The binder covered a patch on a bacterial PTS EIIB type-3 domain-containing protein where a small loop runs into the start of a helix, flanked by tyrosine, methionine and isoleucine side chains. Every structure and outcome described here was predicted by computation, and nothing was measured.

Target sequence: MEIKITLVCAGGMSTSILVQKMQKAATQFYPNDTIRIVASAESKFKKLADETDILLLGPQVMYMKKKIEEQYADKGFPIVVINSVDYGMINGEKILNEAIHLVRK

Starting minibinder, 74 residues: SNLTADQKRLIRIHFRLVLFEARIVRERYRREGDEREGRLHERYVRDFAQAIFRLVRGDPELLAELRRMYRDYQ

Two binder helices lay across this patch. On the first, Glu21 hydrogen-bonded to target Met13 and Ser14, and His14 to the backbone of target Tyr87. On the second, Tyr44 lay against target Gln60, Met62 and Tyr63, and Phe48 against target Pro59, Ser84, Tyr87 and Gly88. All substitutions were made in the binder, and each trial was compared with its parent, the best design up to that point.

## Trial 1: positions 21 and 48

Glu21Leu + Phe48Met ranked worse than the parent. Leucine could not supply the glutamate's hydrogen bonds to target Met13 and Ser14, and methionine replaced the flat ring beside target Pro59 and Tyr87 with a flexible chain. Either could have mattered, but the variant had no reliable placement on the target.

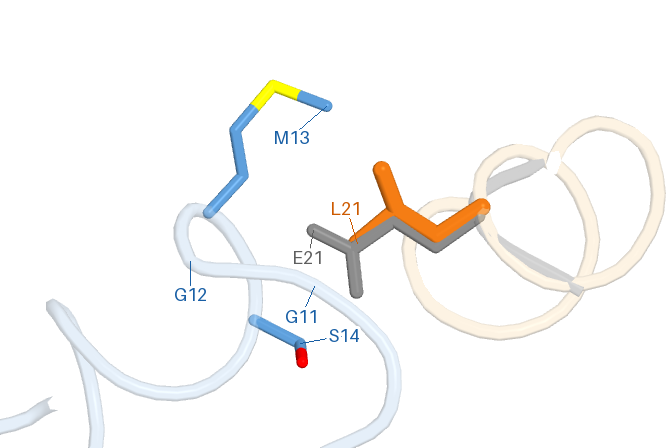
Glu21Leu laid onto the parent's pose, with the old side chain gray, the new one orange and target Gly11, Gly12, Met13 and Ser14 blue. Each close-up shows one of several predicted models, with close polar atoms joined by dashes; a bond that most other predictions lack is treated as absent in the text.

## Trial 2: positions 11 and 14

With Ile11Phe + His14Ser, computed binding went down. Binder Ile11 had rested on target Met89, and His14 had reached target Tyr87 and Ile90. The new arrangement was uncertain; serine may have been too short, or phenylalanine too bulky.

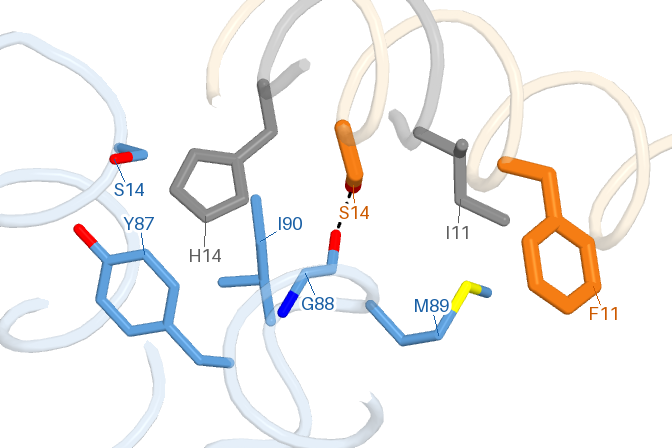
Ile11Phe + His14Ser near target Tyr87, Met89 and Ile90.

## Trial 3: position 52

Ile52Tyr ranked far worse. The isoleucine, on the second helix, had only grazed target Ser84, Val85 and Gly88. No dependable pose emerged, but the result suggested that sparse contact did not mean room for an aromatic ring.

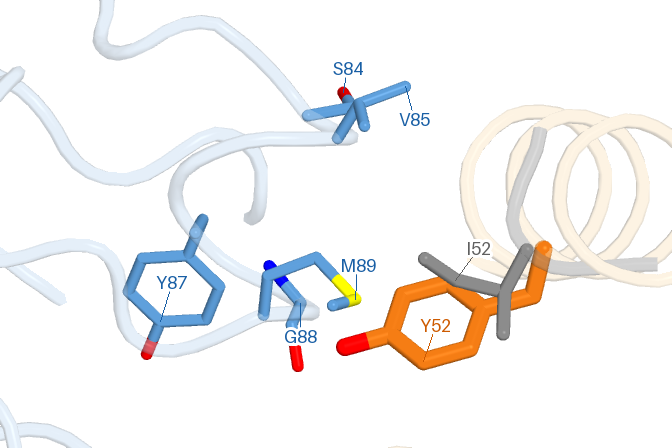
Ile52Tyr beside target Ser84, Val85 and Gly88.

## Trial 4: positions 14 and 21

His14Ala + Glu21Asn sent computed binding sharply down. Both original side chains had hydrogen-bonded to the target's backbone. Alanine's side chain cannot do so, and asparagine is shorter than glutamate and uncharged, so both anchors may have weakened together. The binder's position was left unresolved.

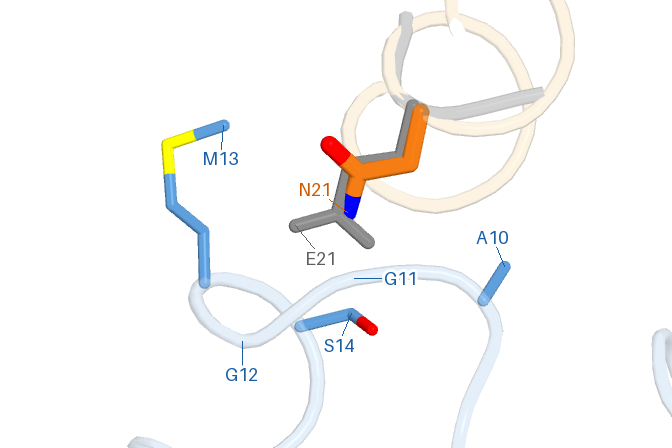
Glu21Asn laid onto the parent's pose, near target Gly11, Met13 and Ser14.

## Trial 5: positions 17 and 48

Leu17Lys + Phe48Leu also ranked far worse. Lysine put a charge where leucine had covered target Met13 and Ser14, while position 48 lost its ring against target Pro59 and Tyr87. Poorer nonpolar packing was a plausible cause, though the modelled complex was too uncertain to show it.

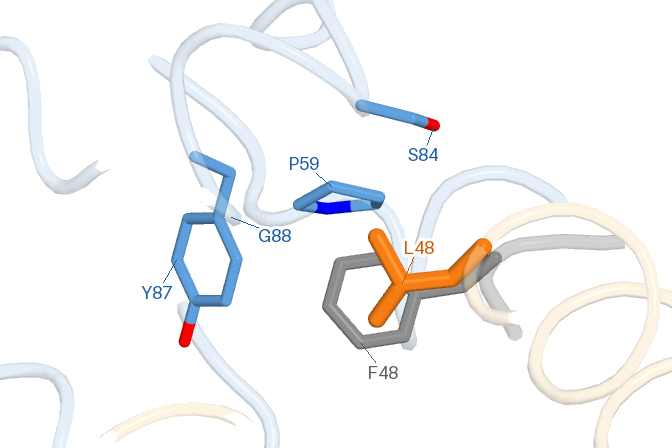
Phe48Leu with target Pro59, Ser84, Tyr87 and Gly88.

## Trial 6: position 14

His14Gln ranked far better and became the parent. Glutamine kept the hydrogen bond to the backbone of target Tyr87, added one to the backbone of target Ser14, and extended its packing to target Ser14 and Gly88. Its flexible amide, both donor and acceptor, apparently suited bridging these two stretches of the target. Nearby, binder Val18 gained contact with target Tyr87, while binder Glu21 stopped packing against target Ser14 but kept its hydrogen bonds.

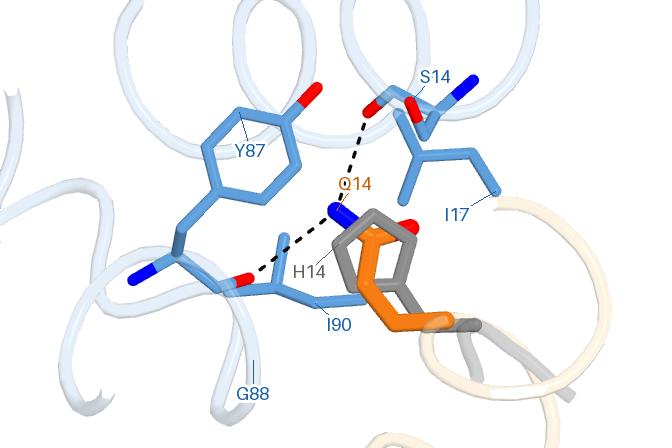
His14Gln with target Ser14, Tyr87, Gly88 and Ile90.

## Trial 7: positions 21 and 29

For Glu21Gln + Tyr29Ile, computed binding went down steeply. Glutamine removed the negative charge facing target Met13 and Ser14 at the start of a helix, where exposed backbone NH groups generally favor an anion. Isoleucine removed the hydroxyl that had bonded to target Tyr63. No trustworthy pose resulted, and the two losses could not be separated.

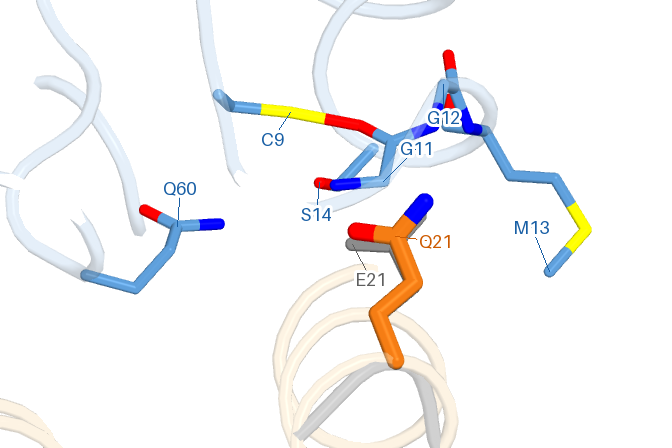
Glu21Gln laid onto the parent's pose, near target Gly12, Met13 and Ser14.

## Trial 8: positions 14 and 51

Gln14Leu + Ala51Met ranked much worse. Leucine had no polar group to bridge target Ser14 and Tyr87, and methionine added bulk where alanine had just brushed target Ser84 and Val85. Lost bonds or crowding could have been responsible, but the variant could not be placed with confidence.

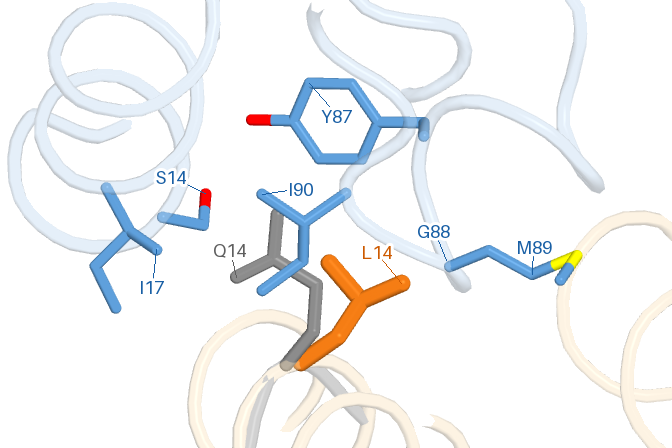
Gln14Leu laid onto the parent's pose, near target Ser14, Tyr87 and Ile90.

## Trial 9: positions 17 and 52

Leu17Phe + Ile52Val produced a large drop in computed binding. The first substitution enlarged the side chain over target Met13 and Ser14, and the second trimmed one near target Val85 and Gly88. With the new pose in doubt, the contacts did not explain the drop.

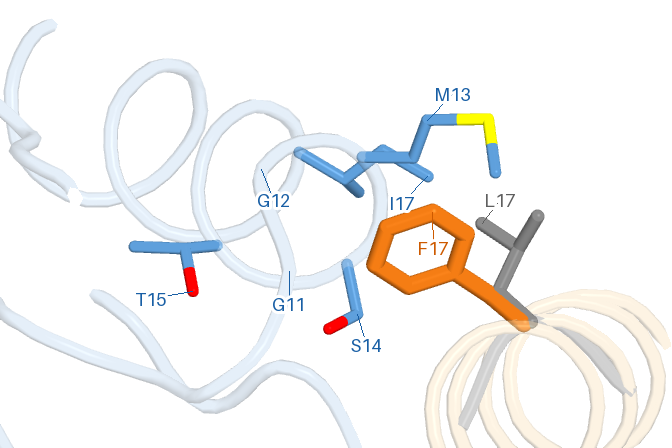
Leu17Phe laid onto the parent's pose, near target Met13, Ser14 and Ile17.

## Trial 10: positions 10 and 17

With Leu10Asn + Leu17Tyr, computed binding went up, and both substitutions were carried forward. Asparagine touched target Ile90, as leucine had. Tyrosine kept the contacts with target Met13 and Ser14 and also reached target Ile17. That wider coverage may have helped, but neither substitution was tested alone, and the similar phenylalanine ring had fared badly in a different pairing.

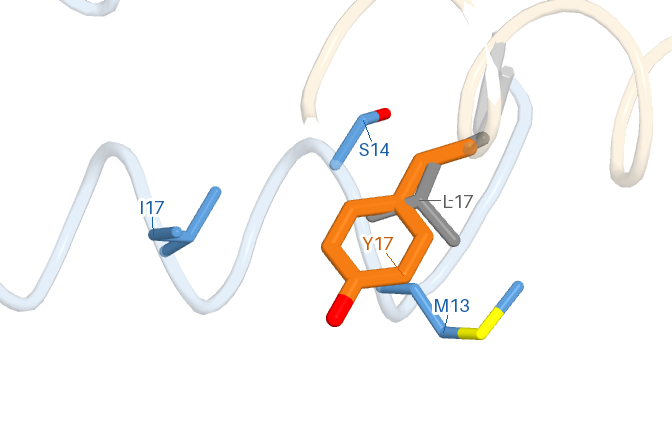
Leu17Tyr with target Met13, Ser14 and Ile17.

## Trial 11: position 52

Ile52Phe ranked far worse than the new parent. An aromatic ring again replaced the isoleucine that skimmed target Ser84, Val85 and Gly88, and again the placement was unreliable. Since phenylalanine lacks tyrosine's hydroxyl, the ring's size or shape seemed the shared problem.

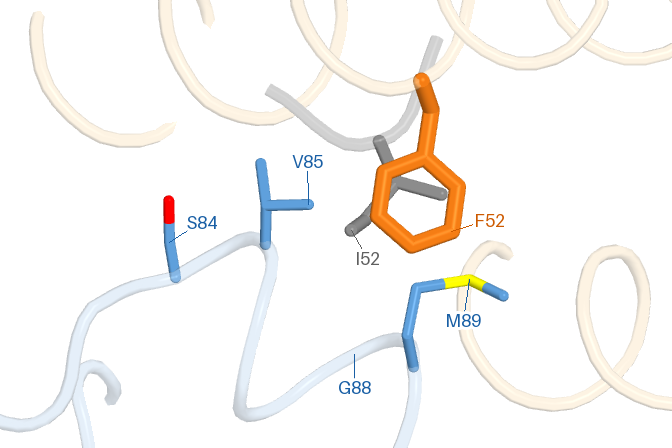
Ile52Phe beside target Ser84, Val85, Gly88 and Met89.

## Trial 12: position 44

Tyr44Ala ranked better and was kept. In the parent, the tyrosine had leaned on target Met62 and Tyr63. Alanine met target Gln60 and Tyr63, and binder His41 regained a contact with target Tyr63. Removing the ring may have let the second helix settle more comfortably.

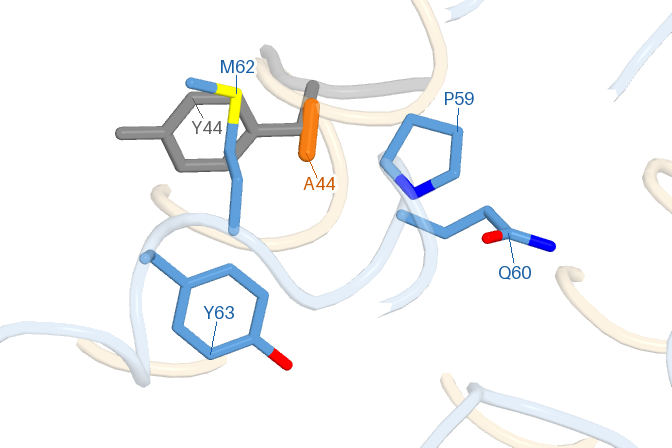
Tyr44Ala with target Gln60, Met62 and Tyr63.

## Trial 13: position 52

Ile52Tyr, repeated on this parent, drove computed binding far down. The tyrosine packed against target Gly88 and hydrogen-bonded to its backbone, where isoleucine had hardly made contact. However, binder Gln14 lost its packing against target Tyr87, and binder Phe48 lost target Gly88. The new bond apparently came at the expense of more useful contacts.

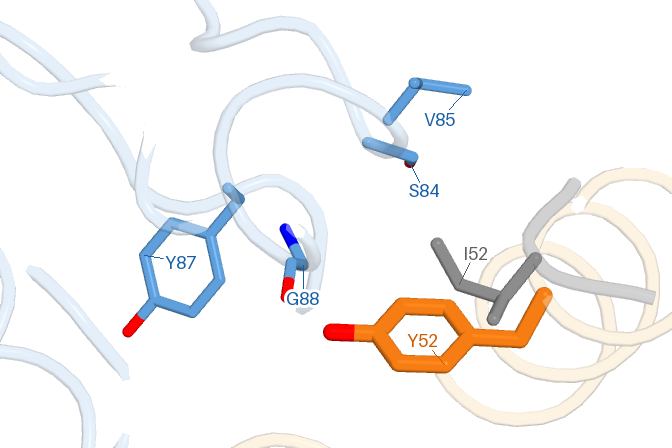
Ile52Tyr with target Ser84, Val85, Tyr87 and Gly88.

## Trial 14: position 7

Gln7Val left computed binding essentially unchanged, so the parent stayed. Both side chains rested on target Met89, suggesting that this contact near the start of the binder's first helix accepted polar and nonpolar residues alike.

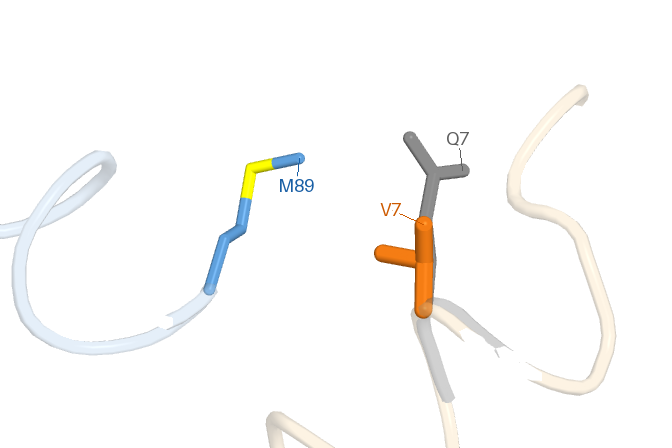
Gln7Val beside target Met89.

## Trial 15: position 18

Val18Leu ranked about level with the parent and was not adopted. Leucine touched target Gln60 and Tyr87, as valine had. Binder Glu21 gained a contact with target Gly12 while binder Phe20 lost one with target Met13, changes that may have offset each other.

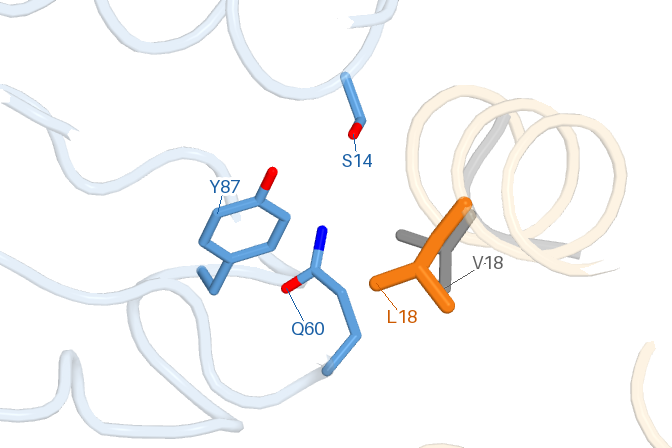
Val18Leu with target Ser14, Gln60 and Tyr87.

## Trial 16: positions 21 and 37

Glu21Asp + Glu37Asn made little difference to the ranking, and the parent was retained. Aspartate preserved the hydrogen bonds to target Met13 and Ser14, although its packing shifted to target Gly12. Asparagine made fuller contact with target Tyr63 than glutamate had. The result suggested that the carboxylate at position 21 mattered more than side-chain length.

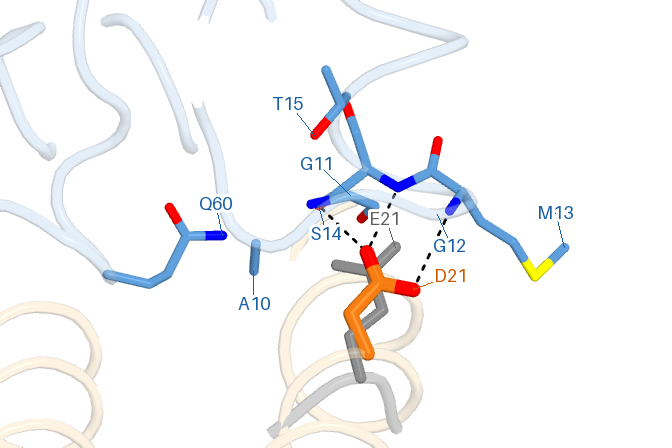
Glu21Asp with target Gly11, Gly12, Met13 and Ser14.

## Trial 17: positions 14 and 48

Gln14Val + Phe48Ile ranked far worse. Valine still touched target Tyr87 and Ile90 but made neither backbone hydrogen bond. Isoleucine kept target Pro59 and picked up Gln60, while losing target Ser84, Tyr87 and Gly88. Both substitutions thinned the contacts around target Tyr87, so either could have contributed.

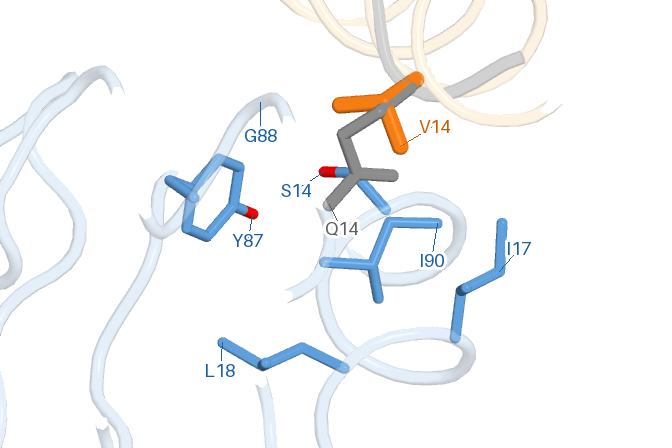
Gln14Val with target Ser14, Tyr87, Gly88 and Ile90.

## The resulting design and the target's preferences

The best design came from trial 12 and carried Leu10Asn + His14Gln + Leu17Tyr + Tyr44Ala. It ranked far better than the start, and its interface was predicted with confidence.

Final sequence: SNLTADQKRNIRIQFRYVLFEARIVRERYRREGDEREGRLHERAVRDFAQAIFRLVRGDPELLAELRRMYRDYQ

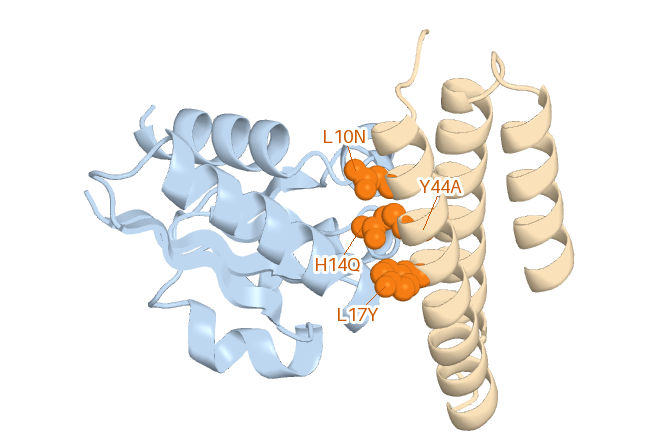
The final complex, with the target pale blue, the binder pale orange and the side chains that differ from the start as orange spheres.

The predictions favored two polar anchors on the binder's first helix: glutamine at 14, bridging the backbones of target Ser14 and Tyr87, and a carboxylate at 21, facing target Met13 and Ser14. Around them, the preferred design had Tyr17 covering target Met13 and Ile17, Phe48 against target Pro59 and Tyr87, and Tyr29 bonded to target Tyr63. The evidence at binder positions 17, 21, 29 and 48 came only from paired substitutions. Alanine was favored over tyrosine at 44, while positions 7 and 18 tolerated the changes tried. The predictions argued against nonpolar replacements at either anchor and against aromatic rings at 52, even one that offered an extra hydrogen bond.